# Tuning a helical minibinder against a Knr4/Smi1-like protein

The target was a Knr4/Smi1-like domain-containing protein from the Neisseriaceae family of bacteria. The sequence used may represent a single domain.

Target sequence: MFDSIKNASVIMDDPSEYTSPVEKNLFFKLPDDDFAELEKYIHIPSDLLYFWQEIGYGFFKTSADKSKVTEEVNRLMDPLSIADILKGESEQISPDFVLEPYQVPFFERFSEYFVCFDIRDVDKPKQPVYWIWDMENPLADSIENFIYKLFENPDFFNEI

Its binding site combined a loop and short helix running from Asp13 to Pro21, an aromatic patch around Phe28, Tyr57 and Phe59, and an acidic flank bearing Asp33, Asp34 and Asp78. A 63-residue minibinder was modelled against this surface, touching it with two helices.

Starting binder: EITLEELIRRYDRLLAILAAIRRAYADSNDDDDDDGDRYIARMRIVSYPIEYIQFRIDRARRR

Modelled complex:
Amino acid sequence: MFDSIKNASVIMDDPSEYTSPVEKNLFFKLPDDDFAELEKYIHIPSDLLYFWQEIGYGFFKTSADKSKVTEEVNRLMDPLSIADILKGESEQISPDFVLEPYQVPFFERFSEYFVCFDIRDVDKPKQPVYWIWDMENPLADSIENFIYKLFENPDFFNEI
Amino acid sequence: EITLEELIRRYDRLLAILAAIRRAYADSNDDDDDDGDRYIARMRIVSYPIEYIQFRIDRARRR
């Protein structure tokens, strides 16, 4: 799972070795003990956990055209940032930002435009993903499907 | 396994990278918006691992 993404992306263990922007997806490896903190609050979907374990957290490029890569946030979040949001302690969000209790953000496009899954779906074989403001129209049928949509079409959010 | 000391070293290196990008942005021609956008994007890419390592440092210090 995710081998094509792994082979086409920059994956770093130490983000301080970053020296210049690369017009590829850029991920940073995660240690296994980070998941225990998030598991205090939610059951982690198996496809998200697998991506974090095999690849990590980081950034998808914002355009297929290298000259048009933008400054806009387009990131798969690390589990510690998510845990901080869920416990109401995050400095990455506005003080008046509100999530419904069933929404778990895991991806951010632009500032505070979160994509989430619904914790009420934990017993389903797939966890559809949504914009936090539109739980009726899923962006994708699963986290895996969403990740591949972004990988295969860097302009995904530009076309919707 | 990353030690607290190594986390702090990585954090300090990332802050130095961010500061260098900020200086380059400040030294760039303010009339060239395309250069400004490139520097802002680089600062964002570096800022999120800075925040992540800070979480790790804070957790390690709490024991």
């Amino acid at each position: 799972m995710f081998d094509s993404i792994k082979n086409a992306s920059v994956i770093m263990d130490d983000p301080s070795e970053y020296t210049s922007p690369v017009e590829k997806n850029l991920f940073f490896k995660l240690p296994d003990d980070d998941f225990a903190e998030l598991e205090k609050y939610i059951h982690i979907p198996s496809d998200l956990l697998y991506f974090w374990q095999e690849i990590g957290y980081g950034f998808f490029k914002t355009s297929a055209d290298k000259s048009k890569v933008t400054e806009e946030v387009n990131r798969l979040m690390d589990p510690l940032s998510i845990a901080d949001i869920l416990k109401g302690e995050s400095e990455q969000i506005s003080p008046d930002f509100v999530l419904e209790p069933y929404q778990v953000p895991f991806f951010e496009r632009f500032s505070e435009y979160f994509v989430c899954f619904d914790i009420r779906d934990v017993d389903k074989p797939k966890q559809p993903v949504y914009w936090i403001w539109d739980m009726e129209n899923p962006l994708a049928d699963s986290i895996e499907n969403f990740i591949y949509k972004l990988f295969e079409n860097p302009d995904f959010f530009n076309e919707i | 396994e990353i030690t607290l000391e190594e986390l702090i070293r990585r954090y300090d290196r990332l802050l130095a990278i961010l500061a260098a990008i900020r200086r380059a942005y400040a030294d760039s021609n303010d009339d060239d918006d395309d250069d400004g956008d490139r520097y802002i994007a680089r600062m964002r890419i570096v800022s999120y691992p800075i925040e992540y390592i800070q979480f790790r440092i804070d957790r390690a210090r709490r024991r």

Every structure and change in binding described here came from computer prediction, with nothing measured in the lab. Each variant carried one or more swaps and was compared with the parent, meaning the best design up to that point.

## The first helix and its neighbours

The first variant changed arginine 10 to glutamate and proline 49 to leucine. Binder Arg10 had formed salt bridges with the target's Asp13 and Asp14, while Pro49 rested on target Pro15 and Phe28. In terms of predicted binding, the pair made the binder inferior to the parent. No reliable pose emerged. Placing a negative charge beside aspartates was a plausible cause, though the swaps could not be separated here.

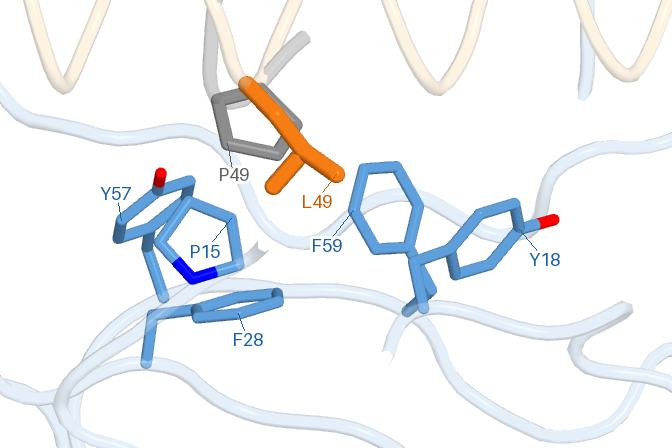
Proline 49 to leucine near target Pro15, Tyr18, Phe28, Tyr57 and Phe59, with the old side chain gray, the new one orange and target residues blue. Dashes in these pictures mark polar contacts in a single prediction; some don't hold up in repeat predictions, and the text doesn't count them.

Next came leucine 14 to phenylalanine, at a binder position lying against target Pro15 and Ser16. Incorporating it reduced predicted affinity sharply, and the binder's placement became uncertain. A rigid ring may have been too bulky for that space.

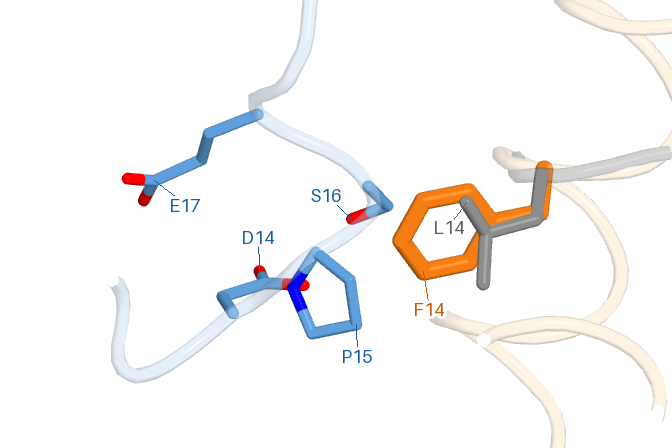
Leucine 14 to phenylalanine, overlaid on the parent's pose beside target Asp14, Pro15, Ser16 and Glu17.

Arginine 10 to lysine kept the positive charge facing target Asp13 and Asp14, where the arginine had also hydrogen-bonded to the Asp13 backbone. If tested, this variant would be expected to come out far behind the parent. With no dependable pose to inspect, the inference was only that charge was not enough. Lysine lacks arginine's flat, branched array of hydrogen-bond donors.

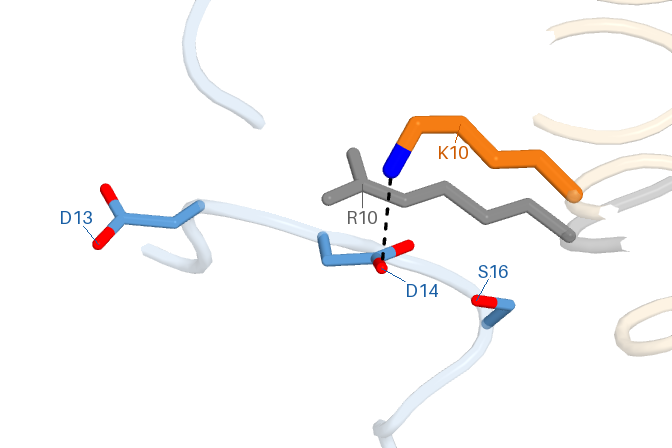
Arginine 10 to lysine beside target Asp13, Asp14 and Ser16.

Another variant combined glutamate 1 to lysine, arginine 10 to leucine and proline 49 to leucine. Binder Glu1 had sat near the like-charged target Asp33, Arg10 at the target's aspartate pair, and Pro49 on its Pro15 and Phe28. The combination left a weaker predicted binder with no convincing pose. Leucine at position 10 could not hydrogen-bond through its side chain, which may have contributed.

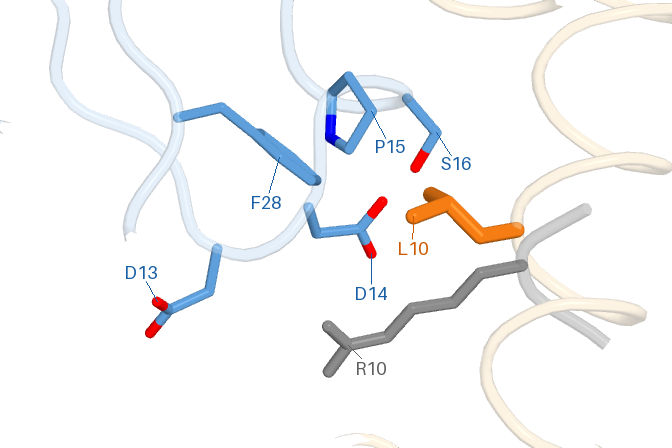
Arginine 10 to leucine, with target Asp13, Asp14, Pro15, Ser16 and Phe28.

Arginine 13 to phenylalanine, arginine 42 to glutamate and phenylalanine 55 to histidine arrived together. Binder Arg13 had bonded to target Asp14 and Ser16, Arg42 had leaned on target Pro21, and Phe55 had covered target Leu80, Ser81 and Asp84. For binding the target, the modelled variant was inferior to the parent, and it found no settled position. Losing Arg13's polar bonds was one possible reason among several.

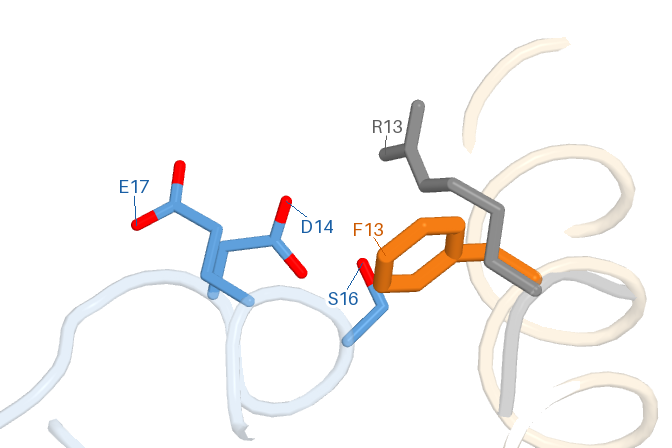
Arginine 13 to phenylalanine, superimposed on the parent's pose near target Asp14, Ser16 and Glu17.

## The aromatic patch and the second helix

Proline 49 to leucine was then tried alone, replacing the binder residue that touched target Pro15 and Phe28. This swap boosted predicted affinity greatly, and the variant became the parent.

Leu49 kept those contacts and reached the target's Tyr18 and Tyr57 too. It probably filled the hydrophobic patch better, while restoring the backbone hydrogen bond that proline cannot donate within a helix. Binder Arg10 gave up its salt bridge to target Asp13 and settled against target Ser16. In hindsight, the earlier variants containing Leu49 were likely held back by their other swaps, with position 10 common to both.

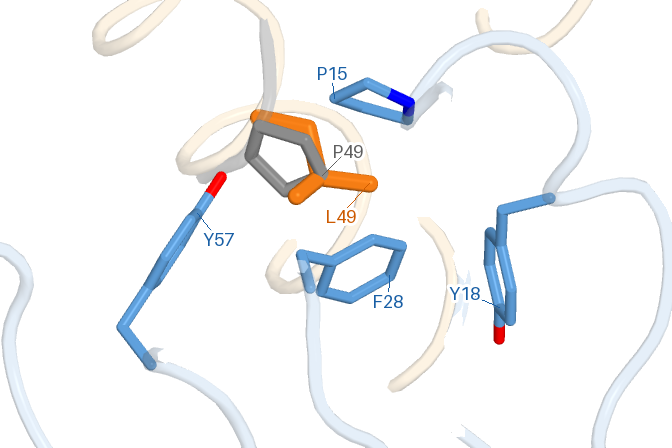
Proline 49 to leucine among target Pro15, Tyr18, Phe28 and Tyr57.

Leucine 14 to phenylalanine returned in this new parent, where the leucine touched target Ser16. The prediction put it far behind, again without a trustworthy pose. The same result in two backgrounds strengthened the suspicion that the ring did not fit.

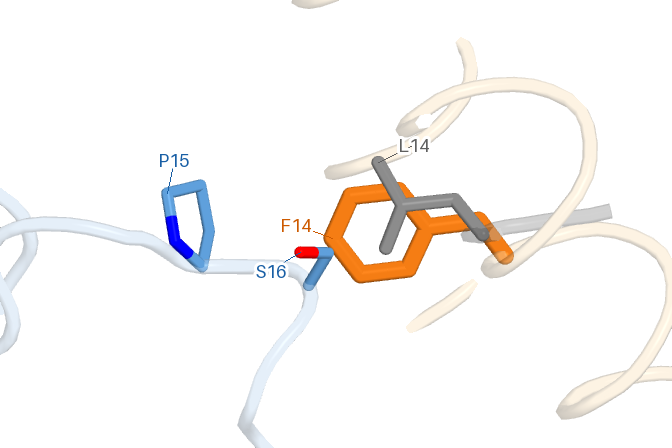
Leucine 14 to phenylalanine next to target Pro15 and Ser16.

The next variant made the swaps arginine 10 to glycine, tyrosine 52 to glutamate and arginine 56 to tryptophan. Binder Arg10 had paired with target Asp14, and Arg56 had touched target Pro31 and Leu80. Tyr52 had nestled among the target's Leu30, Tyr57, Asp78 and Leu80, hydrogen-bonding to its Asp34. The result was a much weaker predicted binder that could not be placed reliably. Glutamate may have been repelled by the aspartates, and glycine tends to destabilize helices.

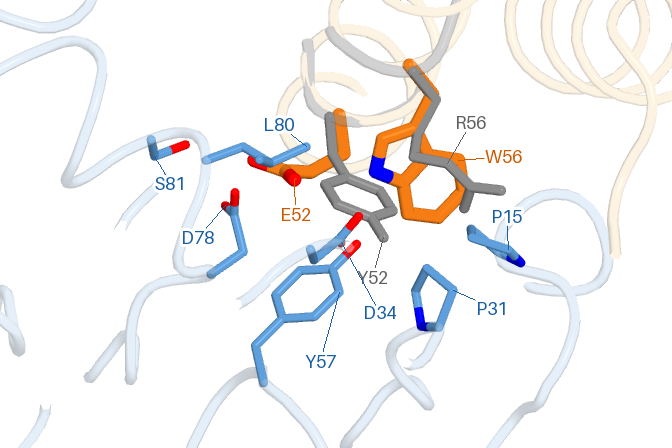
Tyrosine 52 to glutamate and arginine 56 to tryptophan, laid onto the parent's pose near target Pro31, Asp34, Tyr57, Asp78 and Leu80.

Aspartate 37 to isoleucine was joined with leucine 49 to aspartate and glutamate 51 to lysine. Binder Asp37 had only grazed target Val69, Leu49 had occupied the aromatic patch, and Glu51 had hydrogen-bonded to target Gln92. In predicted binding, this variant was far inferior to the parent. No clear pose formed, and burying a charge at position 49 was the leading suspect.

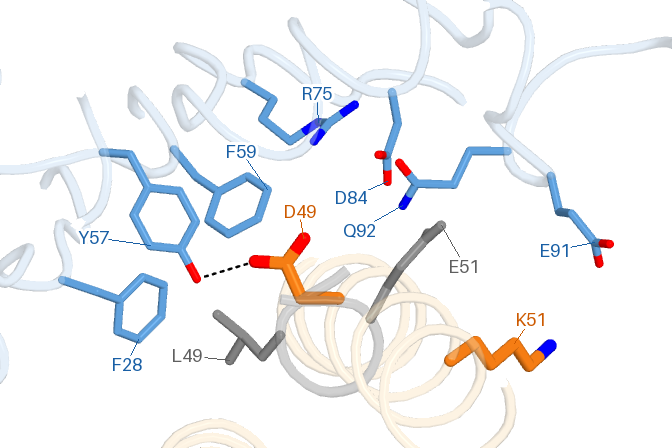
Leucine 49 to aspartate and glutamate 51 to lysine, with target Phe28, Tyr57, Phe59, Arg75 and Gln92.

Isoleucine 45 to serine and leucine 49 to phenylalanine both faced that patch. Binder Ile45 had lain on target Tyr18 and Phe59, and Leu49 on target Pro15, Tyr18, Phe28 and Tyr57. Incorporating both cut computed affinity steeply and left the docking unresolved. Serine may have left a gap, phenylalanine may have crowded the site, or both.

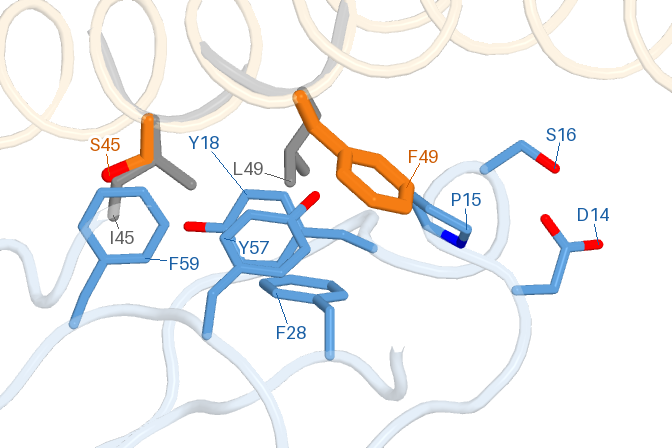
Leucine 49 to phenylalanine and isoleucine 45 to serine, overlaid on the parent's pose near target Pro15, Tyr18, Phe28, Tyr57 and Phe59.

Then came isoleucine 45 to methionine with phenylalanine 55 to leucine. The isoleucine had contacted target Tyr18 and Phe59, and the phenylalanine target Leu80, Ser81 and Asp84. This pair was predicted to come out ahead, and it was carried forward.

Binder Met45 retained target Phe59, and Leu55 retained target Leu80 and Ser81. Elsewhere, binder Leu49 reached target Phe59, and binder Arg59 formed a salt bridge with target Glu37. Since the swapped residues themselves touched less, the benefit may have come from the helix seating differently. Neither swap could be credited alone.

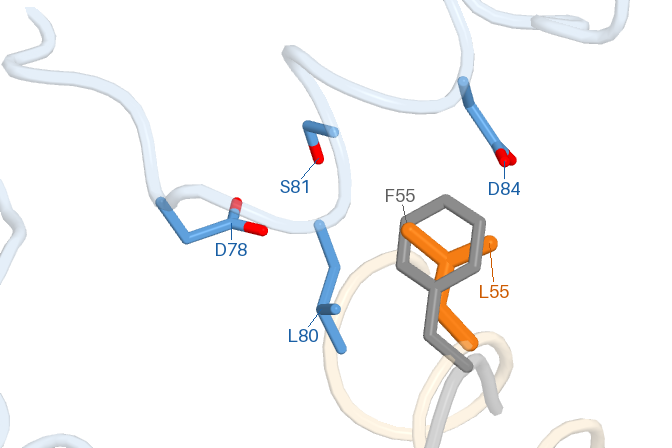
Phenylalanine 55 to leucine beside target Asp78, Leu80, Ser81 and Asp84.

Leucine 49 to methionine was paired with tyrosine 52 to tryptophan. Binder Leu49 had been touching target Pro15, Phe28, Tyr57 and Phe59, while Tyr52 held its hydrogen bond to target Asp34 amid the surrounding packing. The swaps left a far weaker binder in the model, with no credible pose. Tryptophan's double ring may have overfilled its space, although methionine could have shared the blame.

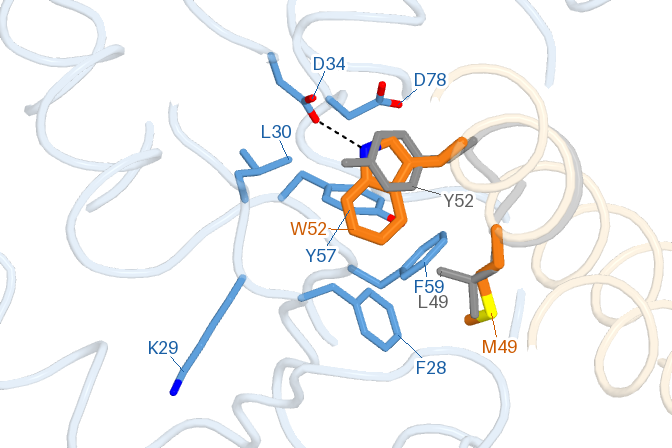
Tyrosine 52 to tryptophan and leucine 49 to methionine, superimposed on the parent's pose near target Phe28, Leu30, Asp34, Tyr57, Phe59 and Asp78.

Leucine 49 to valine came with arginine 59 to proline. The leucine had spanned the aromatic patch, and the arginine had paired with target Glu37 and touched target Leu80. Predicted binding was inferior to the parent's. Binder Val49 kept target Pro15, Phe28 and Phe59 but fell short of Tyr57, and Pro59 made no lasting contact. Shorter reach, the lost salt bridge and a proline in the helix could each have mattered.

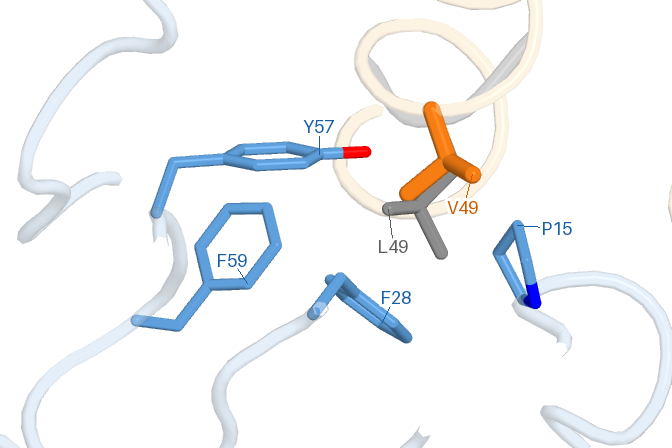
Leucine 49 to valine facing target Pro15, Phe28, Tyr57 and Phe59.

## The rim and the acidic flank

Arginine 42 to methionine altered a binder residue resting on target Pro21. It left predicted affinity essentially unchanged, so the parent stayed. Methionine made the same contact, suggesting that positive charge was not needed there.

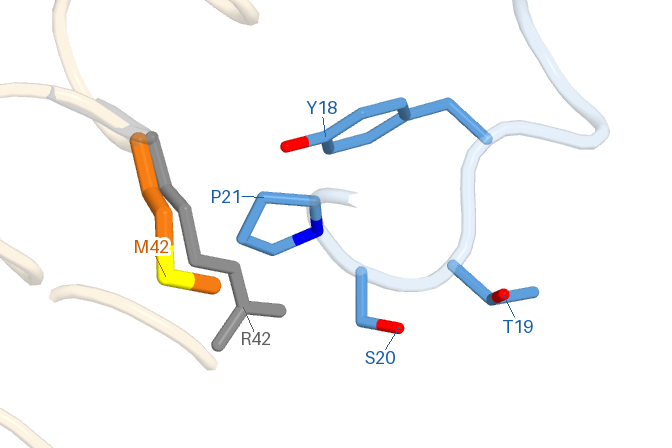
Arginine 42 to methionine near target Tyr18, Thr19, Ser20 and Pro21.

The following variant took glutamate 1 to aspartate, aspartate 34 to tyrosine and tyrosine 48 to histidine. Binder Glu1 had no stable contact, and binder Asp34 merely brushed target Lys66, Ser67 and Val69. Tyr48 had lain against target Phe59 and Arg75, hydrogen-bonding to target Glu108. If tested, the variant would be expected to come out about level, and it was not kept. His48 preserved the packing and bonded to target Arg75 instead, plausibly an even trade. The other new residues hardly engaged the target.

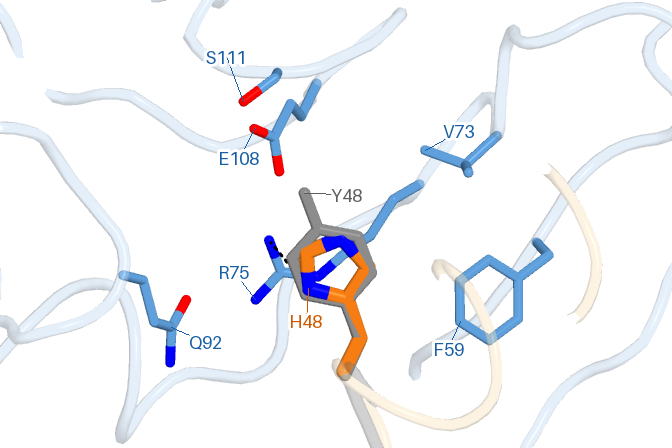
Tyrosine 48 to histidine among target Phe59, Val73, Arg75, Gln92 and Glu108.

Arginine 10 to asparagine replaced the side chain that touched target Ser16 and formed a salt bridge with target Asp14. It left a roughly equal predicted binder and was not adopted. Asn10 hydrogen-bonded to both residues, although binder Arg13 lost its own salt bridge to target Asp14. Considering the earlier lysine result, suitable hydrogen-bond geometry seemed to matter more than charge here, though those swaps had different parents.

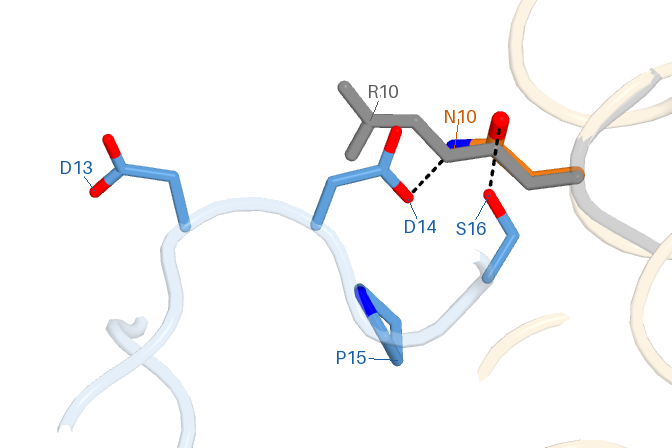
Arginine 10 to asparagine beside target Asp13, Asp14, Pro15 and Ser16.

Aspartate 37 to isoleucine, arginine 42 to glutamate and tyrosine 52 to histidine were made together. Binder Asp37 had touched target Val69 and Thr70, close to the like-charged target Glu71. Arg42 had rested on target Pro21, and Tyr52 had bonded to target Asp34. In predicted binding, the variant was superior and became the parent.

Binder Ile37 packed along target Val69, Thr70 and Glu71, presumably relieving the repulsion. Glu42 hydrogen-bonded to target Tyr18, and His52 to target Asp34 and Tyr57. Binder Met45 also gained contact with target Tyr18 and Leu26. No swap was isolated, but Ile37 and Glu42 had each appeared in a poorer variant, showing how a group's result can obscure its members.

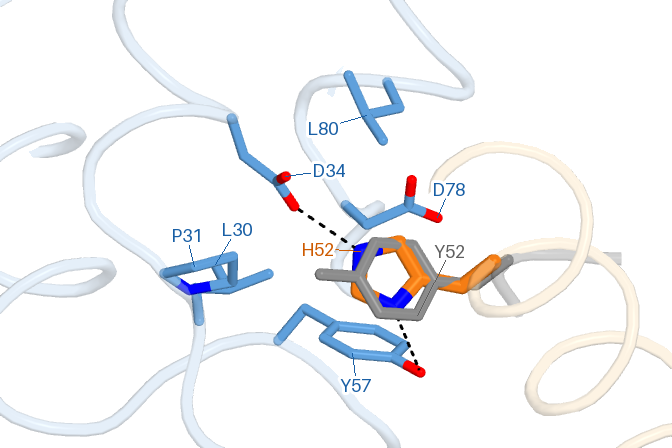
Tyrosine 52 to histidine among target Leu30, Pro31, Asp34, Tyr57, Asp78 and Leu80.

Aspartate 34 to tryptophan accompanied histidine 52 to isoleucine. The binder's Asp34 had touched target Val69, while His52 had hydrogen-bonded to the target's Asp34 and Tyr57. Incorporating these swaps reduced modelled affinity. Trp34 added contact with target Lys66, but Ile52 made neither hydrogen bond and no longer touched target Leu80. Those losses at position 52 offered the likelier explanation.

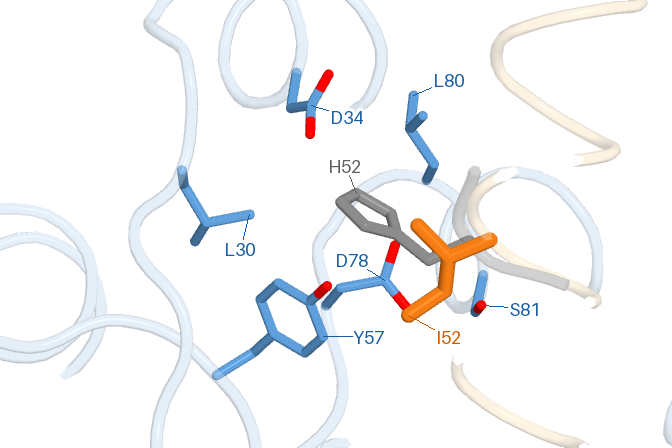
Histidine 52 to isoleucine near target Leu30, Asp34, Tyr57, Asp78, Leu80 and Ser81.

Aspartate 31 to glutamate was combined with arginine 44 to lysine. Binder Asp31 sat in a loop without a consistent target contact, and Arg44 had touched target Val73 and hydrogen-bonded to the backbone of target Glu71. The pair was predicted to come out about level, and the parent was retained. Glu31 stayed unengaged, while Lys44 kept the packing without the hydrogen bond, suggesting that the bond contributed little.

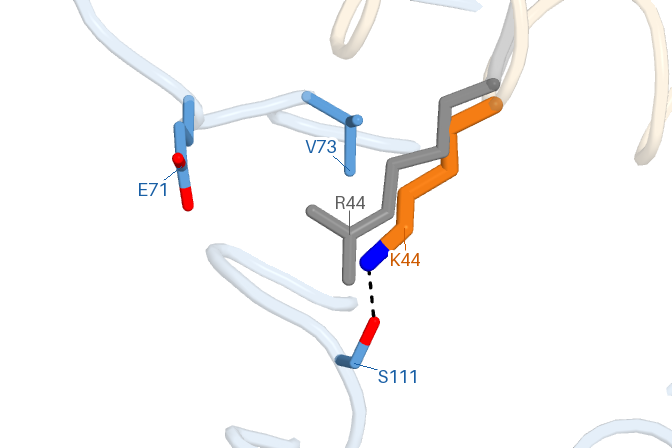
Arginine 44 to lysine beside target Glu71, Val73 and Ser111.

## What the target asks of a binder

The best design carried Ile37, Glu42, Met45, Leu49, His52 and Leu55. It had a confidently modelled interface and was predicted to bind far better than the starting design.

Final binder: EITLEELIRRYDRLLAILAAIRRAYADSNDDDDDDGIRYIAEMRMVSYLIEHIQLRIDRARRR

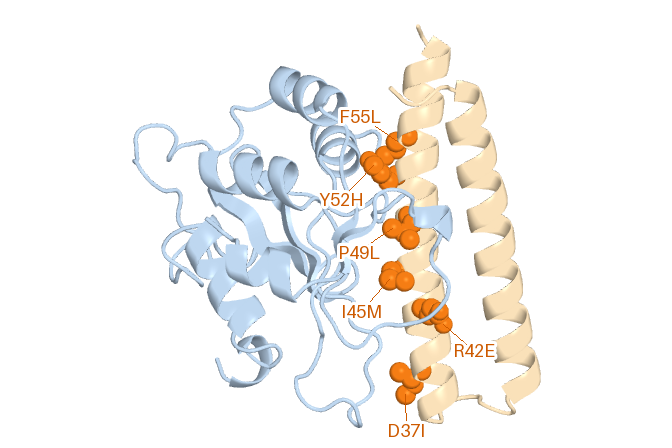
The whole final complex, with the target pale blue, the binder pale orange and side chains that differ from the start as orange spheres.

Most clearly, the predictions favored leucine at binder position 49, against target Pro15, Phe28, Tyr57 and Phe59. It was the only swap shown to help on its own. Around it, they favored hydrophobic side chains such as Met45 and Leu55, and a modestly sized ring at 52, histidine or tyrosine, able to hydrogen-bond to target Asp34.

On the first helix, they favored leucine at 14 and a well-placed hydrogen-bonding group at 10, either arginine or asparagine. Binder Arg13 and Arg59 supplied salt bridges to the target's acidic edges, though neither was tested alone. An uncharged residue at 37 appeared to suit the neighbourhood of target Glu71, while positions 42, 44 and 48 showed some tolerance.

The predictions argued directly against phenylalanine at 14, lysine at 10 and proline at 49. With less certainty, because the swaps came in groups, they discouraged acidic residues at 10, 49 or 52, oversized rings at 49 or 52, serine at 45, proline at 59 and a purely hydrophobic side chain at 52.